An arginine projects from a helix of the target, a putative transcriptional regulator from Verrucomicrobiota, and in the starting antibody Fv it was met by acidic side chains of the heavy chain (HC), with the light chain (LC) alongside. All structures, and every gain, loss or lack of change reported here, were computed rather than measured.

Target sequence: MIPVSHHSAELTAEEAGADDADAGKEAVLGVHEQEIVAIFVQLTQALGAPRSLGEIYGLLFASPVPLSAQDITGRLKISKGSVSQGLRFLRTWGAIKPVVIMGDRREFFEPVVELRQLVSGFIRERIQPELETWKARADALGNSDFAGMAPDEAQREIMENRVSKLQTWPKRAMTVLPIVARLLG

Starting Fv: VH: QVQLVQSGAEVKKPGASVKVSCRASGYTFTNYEMSWVRQAPGQGLEWMGWINPKKGYTDYSQKLQGRVTMTTDTSTNTVYMELRTLQSDDTAVYYCARVQVSFSPIGFIDNMDVWGQGTTVTVSS VL: DVVMTQSPLSLPVTLGQPASISCRSSQSLEDDNGNSYLNWFQQGPGQSPRRLIYKASNRASGVPDRFSGSGSGTDFTLKISRVEAEDVGVYYCMQSLEEPRTFGGGTKVEIK

Computed backbone of the complex, before any changes:
């Protein structure tokens, strides 16, 4: 195989080599793998997550076989730290699951590719905590003197109604979102 | 106020098992993970593993794999840690610790932020 | 496993003076965004550990500003700008980059 342009962080398949011993990896992602990874990076960035989560999940999605943390680190050219933390979070989210391979003590991973499970995991781990925080803050506001500070009764009624909506909307979302997630599939 | 209250001290013989409980209060139990850490007399801290109470996922240190089991009871907001085939070097104070696990666009959040009072387990013949 | 090495093992200090504790990891604790997954805990006599610092330099809520963490990669330092009597106890670093989580051996801080 061809070593490479060694003067940048980017790697290419067109590198030509010295005759050194245990050189690093050469070309690590094919065109289809690159495109799949790019799709998931865009999605994870839209969801407010680190780019590495999209990179790791995308590689696993593109792979027909389970991969170890070492495989992922080598293929993606991102730090061990990013891979380790990303795998932990993807497992907690329910987006990947561990696989045991007989005769290999390393932990391997495969993607969860069922949309219902992915969306349910995202709702549970990212959205529901935010809705709970919203509800707690709205309840605190409802227990305060906020509406009582209004200069007249008409404004007080408006303010009370607005706080009531803040208290109600997260409750409705908590009820509806799991139902919507179950319909995906 | 977030609080973790552990079960009382235990004295065991070699070969026995111990099951330590950790009851959580003051927060949404299933939104946080729970880690267990032990400390032998006069020694430092040793991580044992963790459990996700919502899904029941566990991860144990390799040293203890096969001897430790962590479980939860979400109806009582309690995590249990059972250590089997006890030996004298399992004598330690066992702590539960709550872990917030989350992320942001630039990185990950992993905070072992609240600890239980500890449970002394003594293994002696 | 990532090995965490603390120094010194024992640190006698004078009230009101600064103190410094070192922690070194056997491998980098850094991710691609420059975060270092290094934590500091304090364990007072007869007490449970409490969190002081996370991600190398972030002070936990309720921790006095005389505590500060620094370092990246493999070398980390906890500093106490002016030691107070309540600061006695054993200080531990811990890496949270990968499992198993591993602690340093501890540094006992005591008033001389």
């Amino acid at each position: 195989m061809i070593p490479v342009s060694h003067h940048s962080a980017e790697l290419t398949a067109e590198e030509a080599g010295a005759d050194d011993a245990d050189a690093g990896k050469e070309a690590v992602l094919g065109v289809h793998e690159q495109e799949i990874v790019a799709i998931f990076v865009q999605l994870t960035q839209a969801l407010g997550a680190p780019r590495s989560l999209g990179e790791i999940y995308g590689l696993l999605f593109a792979s027909p076989v389970p991969l170890s943390a070492q495989d992922i680190t080598g293929r993606l050219k991102i730090s061990k730290g990013s891979v380790s933390q990303g795998l932990r979070f993807l497992r907690t989210w329910g987006a990947i699951k561990p696989v045991v391979i007989m005769g290999d003590r390393r932990e391997f991973f495969e993607p969860v590719v069922e949309l219902r499970q992915l969306v349910s995991g995202f709702i549970r781990e990212r959205i529901q905590p935010e809705l709970e925080t919203w509800k707690a803050r709205a309840d605190a506001l409802g227990n305060s003197d906020f509406a009582g500070m209004a200069p007249d009764e008409a404004q007080r009624e408006i303010m009370e109604n607005r706080v009531s909506k803040l208290q109600t909307w997260p409750k409705r979302a908590m009820t509806v979102l799991p139902i919507v997630a179950r319909l995906l599939g | 106020q977030v609080q973790l209250v552990q079960s009382g001290a235990e004295v065991k013989k070699p070969g026995a098992s111990v099951k330590v409980s950790c009851r959580a209060s003051g927060y949404t139990f299933t939104n946080y993970e729970m880690s267990w850490v032990r400390q032998a007399p006069g020694q430092g801290l040793e991580w044992m593993g963790w459990i996700n109470p919502k899904k029941g996922y566990t991860d144990y240190s390799q040293k203890l794999q096969g001897r430790v089991t962590m479980t939860t009871d979400t109806s009582t907001n309690t995590v249990y840690m059972e250590l089997r085939t006890l030996q004298s070097d399992d004598t330690a104070v066992y702590y539960c610790a709550r872990v917030q696990v989350s992320f942001s666009p630039i990185g990950f959040i992993d905070n072992m932020d609240v600890w239980g009072q500890g449970t002394t387990v003594t293994v002696s013949s | 496993d990532v090995v965490m090495t603390q120094s010194p093992l024992s640190l006698p200090v004078t009230l009101g003076q600064p103190a410094s504790i070192s922690c070194r990891s056997s491998q980098s604790l850094e991710d691609d965004n420059g975060n270092s997954y290094l934590n500091w805990f304090q364990q007072g006599p007869g007490q449970s550990p409490r969190r002081l610092i996370y991600k190398a330099s972030n002070r936990a809520s309720g921790v006095p500003d005389r505590f500060s963490g620094s370092g990246s990669g493999t070398d980390f330092t906890l500093k106490i700008s002016r030691v107070e009597a309540e600061d006695v106890g054993v200080y531990y670093c811990m890496q949270s980059l990968e499992e198993p989580r591993t602690f340093g051996g501890g540094t006992k801080v005591e008033i001389k």

Numbering is sequential along each chain. The arginine, target R88, formed salt bridges with HC E33 and D110. Nearby, CDR-H3 covered target P50, L53 and F89, while LC loops lay along target I78 to Q85. Each variant was built on the running best and compared with it.

The first variant combined HC P105V and D110Q, replacing a proline that rested on target G48 and an aspartate paired with target R88. Predicted binding was unchanged, and the starting design was kept. V105 added a backbone hydrogen bond to G48, Q110 hydrogen-bonded to target Q85 and R88, and LC E99 formed a salt bridge with R88, perhaps offsetting the one lost.

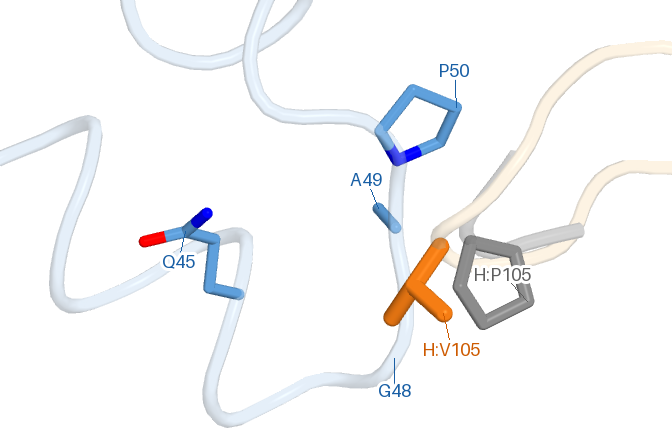
HC P105V beside target Q45, G48, A49 and P50, with the old side chain gray, the new one orange and target residues blue. Dashes in these pictures mark polar contacts in a single prediction; the text counts only contacts that most of the models share.

LC S96T and E98M replaced a serine whose backbone hydrogen-bonded to target Q85 and a glutamate that only grazed target K80 and S84. The pair improved predicted binding and became the running best. M98 lay against K80 and S84, and LC L97 gained contact with Q85, although T96 largely lost it. The flexible, nonpolar methionine may have fitted this surface better, but neither replacement was tested alone.

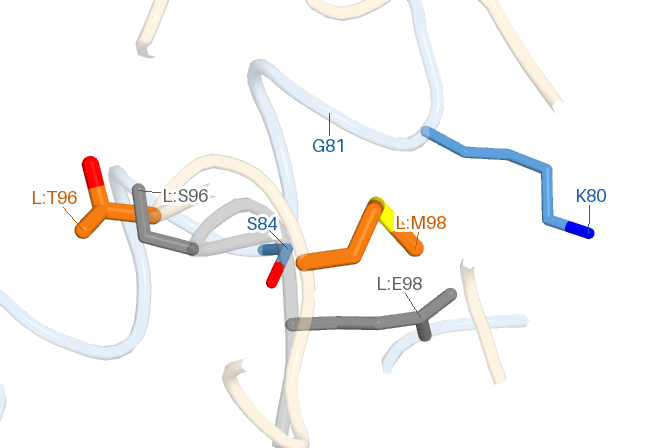
LC E98M and S96T with target K80, G81 and S84.

HC E33Q was paired with LC L97Y. The glutamate had bonded to target R88 and T92, and the leucine had contacted target G81, S84 and Q85. Predicted binding was reduced. The Fv shifted, placing Q33 at target Q70 and Y97 at target S79 to G81, and other LC contacts lapsed. Either the missing charge or the larger ring could have displaced it.

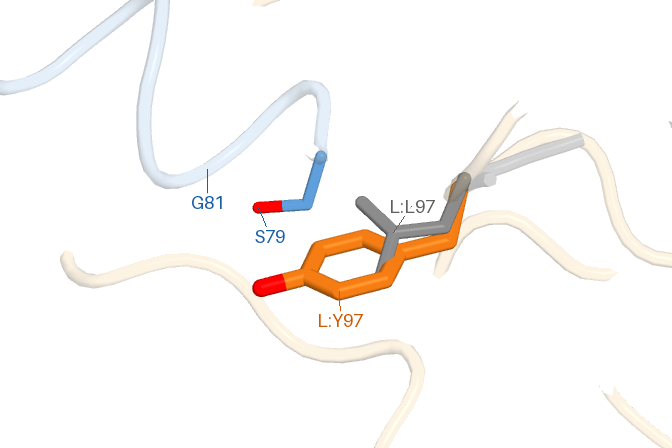
LC L97Y with target S79 and G81, the old binder superimposed on the new pose.

HC F103Y and S104Y altered a phenylalanine set among target A49, P50, L53 and R126, and an adjacent serine with only glancing contacts. Predicted binding fell sharply, and the complex could not be modelled reliably. A hydroxyl in a largely nonpolar pocket or crowding by the second ring might have been responsible.

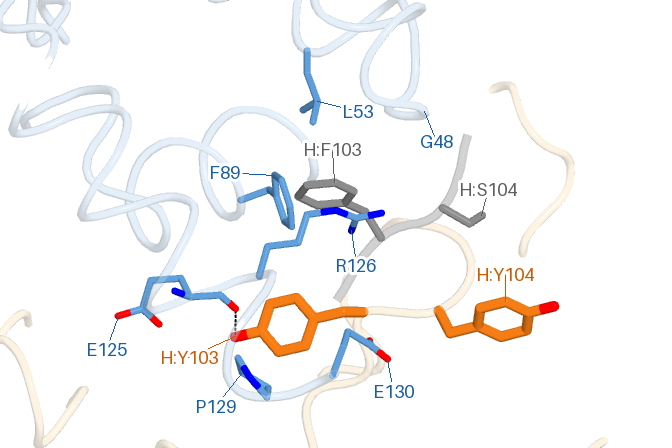
HC F103Y and S104Y with target G48, L53, F89, E125, R126, P129 and E130.

In the next variant, HC N31Q accompanied HC F108Y. The asparagine now only brushed target R124, Q128 and E132, whereas the phenylalanine touched target P50, L53, Q85 and F89. Predicted binding was reduced. Q31 reached target P129, and Y108 kept Q85 and F89 but left P50 and L53. The hydroxyl may have suited this nonpolar patch poorly, although its effect was not isolated.

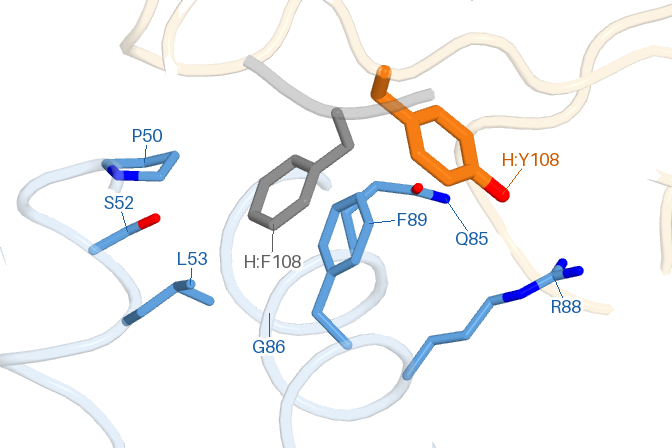
HC F108Y with target P50, S52, L53, Q85, G86, R88 and F89.

LC D32M replaced an aspartate that lay against target I78 and hydrogen-bonded to target S79 and S82. This single replacement reduced predicted binding. Methionine retained only the I78 contact, and LC L97 lost its bond to target S84. The serine hydroxyls and exposed backbone here probably need an acceptor such as a carboxylate.

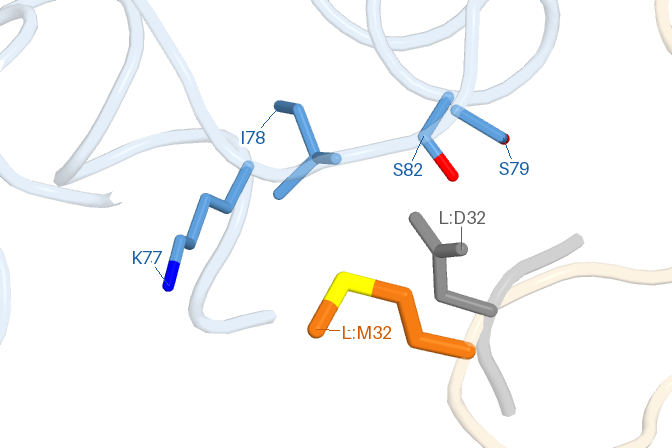
LC D32M with target K77, I78, S79 and S82.

LC M98W put a tryptophan where methionine had met target K80 and S84. A large reduction in predicted binding followed. The indole touched K80 and target G81 but no longer S84. Its rigid bulk may have fitted badly, though so modest a change in contacts did not explain the size of the loss.

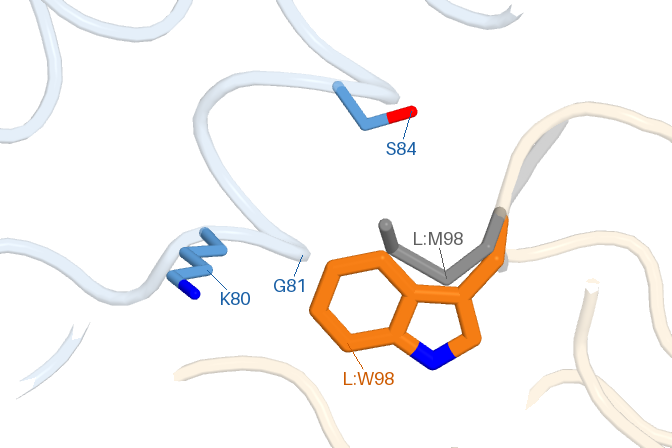
LC M98W with target K80, G81 and S84, the old binder superimposed on the new pose.

LC Y37R exchanged a tyrosine lying against target Q85 for an arginine. Predicted binding was reduced. R37 found no lasting partner, and LC L97 lost contacts with target S84 and Q85, suggesting that the ring had helped seat the LC against this helix.

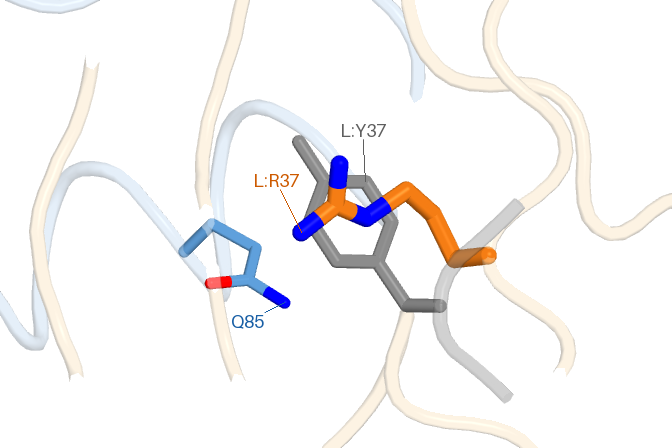
LC Y37R with target Q85.

HC K55F replaced a CDR-H2 lysine that made no persistent contact in the running best. Predicted binding improved, and the variant became the new running best. F55 settled against target G94, HC Y57 gained target K97 and P98, and HC N31 met target R124. Glycine leaves backbone exposed for a flat ring to cover, and removing a positive charge near R124 may also have helped.

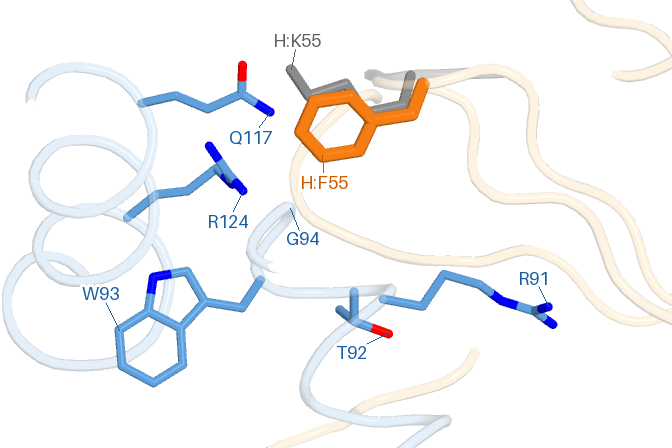
HC K55F with target R91, T92, W93, G94, Q117 and R124.

HC F55D and LC D32L then replaced the ring on target G94 and the aspartate bonded to target S79 and S82. Predicted binding was greatly reduced, and no dependable arrangement of the complex emerged. Aspartate lacks the ring's flat surface and leucine's side chain cannot hydrogen-bond, so both plausibly contributed.

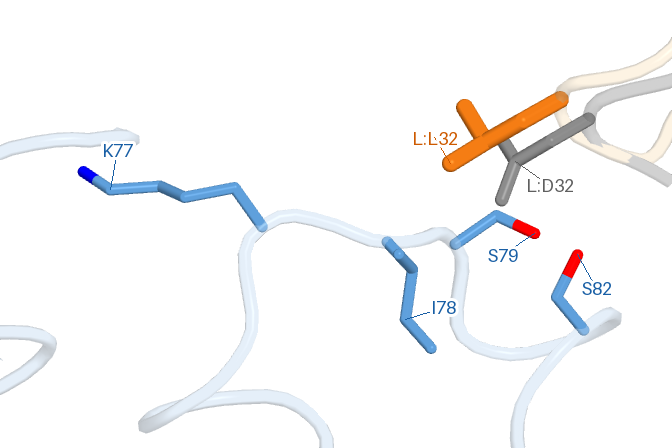
LC D32L with target K77, I78, S79 and S82.

HC N31G and LC R101W replaced an asparagine touching target R124 and an arginine close to the like-charged target R88. Together they reduced predicted binding. W101 lay against R88, but G31 only skimmed target E125, and contacts from HC F108 to target G86 and from LC L97 to target Q85 were lost. These losses may have outweighed any relief of charge repulsion.

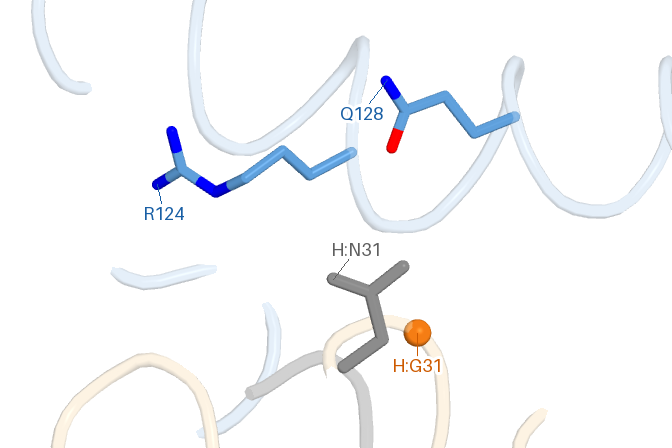
HC N31G with target R124 and Q128.

HC F108L shortened a side chain that spanned target P50, L53, Q85, G86 and F89. Predicted binding was essentially unchanged, and the running best stood. Leucine touched Q85, F89 and target R88 while giving up P50, L53 and G86. Nonpolar character may therefore matter more here than an aromatic ring or full reach into the patch.

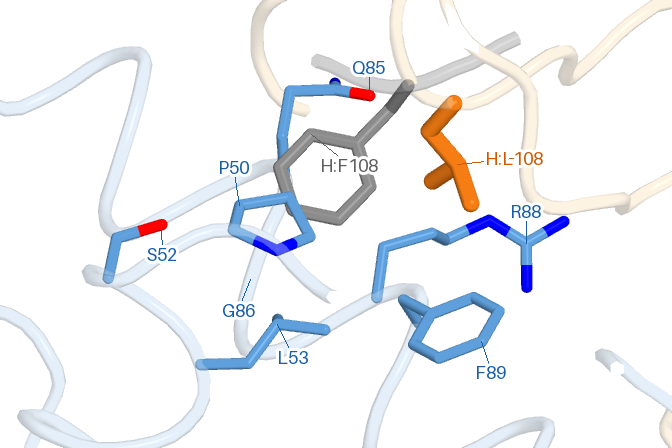
HC F108L with target P50, S52, L53, Q85, G86, R88 and F89.

HC N52R was combined with LC D32A, replacing an asparagine in marginal contact with target R91 and T92 and the aspartate at target S79 and S82. Predicted binding was reduced. R52 touched T92 and formed a salt bridge with target E125, but sat near the positive target R124, while A32 held no contact. Loss of the aspartate's hydrogen bonds was again a likely contributor.

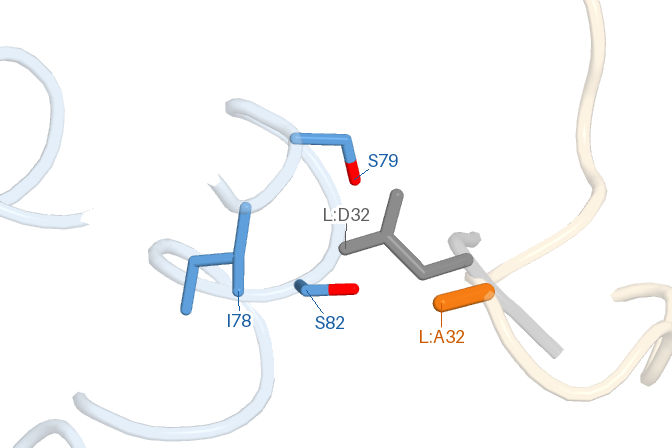
LC D32A with target I78, S79 and S82.

HC V101Y and D110E enlarged a valine that touched target F89 and T92 and an aspartate paired with target R88. With predicted binding improved, this variant became the running best. Y101 lay against R88 and F89 and hydrogen-bonded to the side chain and backbone of target Q85, while E110 kept the salt bridge. Tyrosine suits such a mixed polar and nonpolar surface, although the two contributions were not separated.

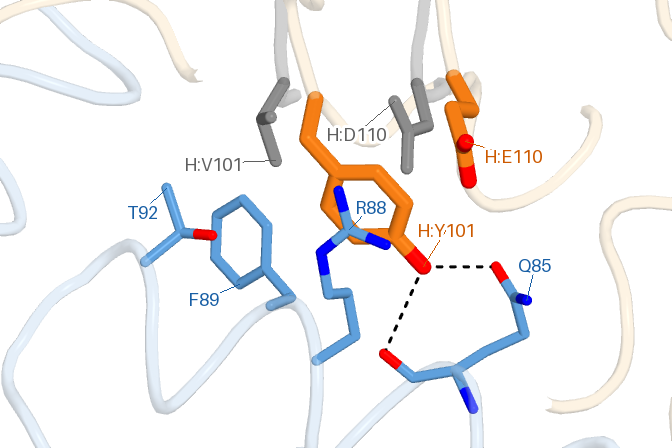
HC V101Y and D110E with target Q85, R88, F89 and T92.

HC K54Q and F103I replaced a lysine against target R124 and the phenylalanine among target A49, P50, L53, F89 and R126. Predicted binding dropped steeply. Q54 still touched R124, now without repulsion, whereas I103 lost L53 and the backbone hydrogen bond to R126. The shorter, branched side chain probably filled the pocket less well, though the lysine replacement could not be excluded as a cause.

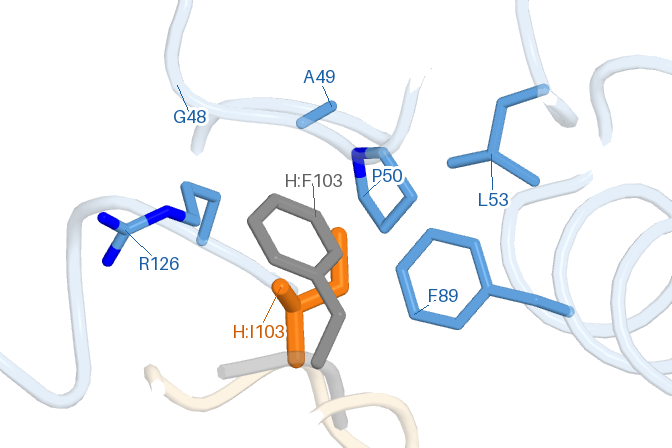
HC F103I with target G48, A49, P50, L53, F89 and R126.

HC D59Q neutralized an aspartate close to the like-charged target E107. Predicted binding was unchanged, and the replacement was not retained. Q59 scarcely reached E107, and HC Y57 and F108 lost contact with target R91 and G86, respectively, possibly cancelling any electrostatic benefit.

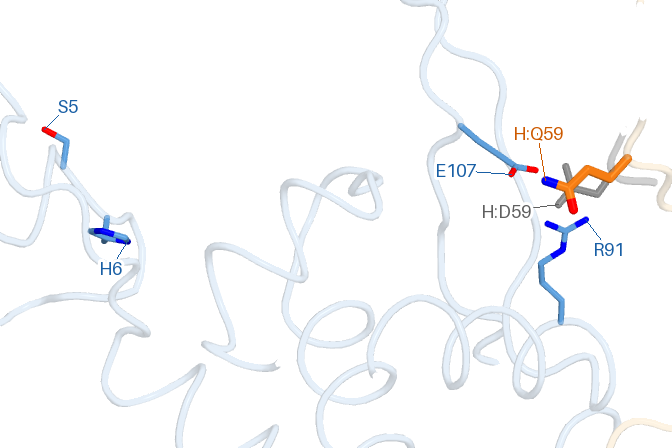
HC D59Q with target S5, H6, R91 and E107.

The best design overall carried HC K55F, V101Y and D110E with LC S96T and E98M. Its predicted binding was greatly improved over the start, and its interface was modelled with moderate confidence.

Final Fv: VH: QVQLVQSGAEVKKPGASVKVSCRASGYTFTNYEMSWVRQAPGQGLEWMGWINPKFGYTDYSQKLQGRVTMTTDTSTNTVYMELRTLQSDDTAVYYCARVQYSFSPIGFIENMDVWGQGTTVTVSS VL: DVVMTQSPLSLPVTLGQPASISCRSSQSLEDDNGNSYLNWFQQGPGQSPRRLIYKASNRASGVPDRFSGSGSGTDFTLKISRVEAEDVGVYYCMQTLMEPRTFGGGTKVEIK

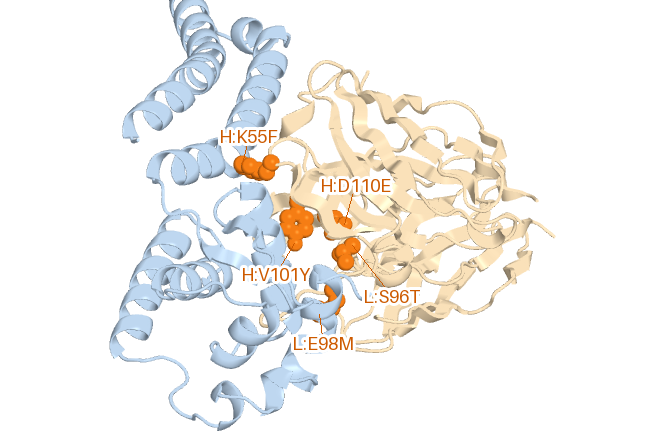
The final complex, with the target pale blue, the binder pale orange and side chains that differ from the start as orange spheres.

Against this target, the predictions favored acidic partners for target R88, supplied by HC E33 and E110 and LC E99, although a variant with glutamine at HC 110 was tolerated. They favored phenylalanine at HC 103 in the pocket around target P50, L53 and F89, phenylalanine or leucine at HC 108, and an aromatic ring at HC 55 over target G94. Target S79 and S82 were best served by aspartate at LC 32, target Q85 by tyrosines at LC 37 and HC 101, and target K80 and S84 by methionine at LC 98. Several of these preferences rested on paired replacements.

The predictions argued against nonpolar residues at LC 32, arginine at LC 37 and tryptophan at LC 98 and, less directly, against tyrosine or isoleucine at HC 103 and tyrosine at HC 108. Removing a like-charge pairing was not in itself a dependable route to better predicted binding.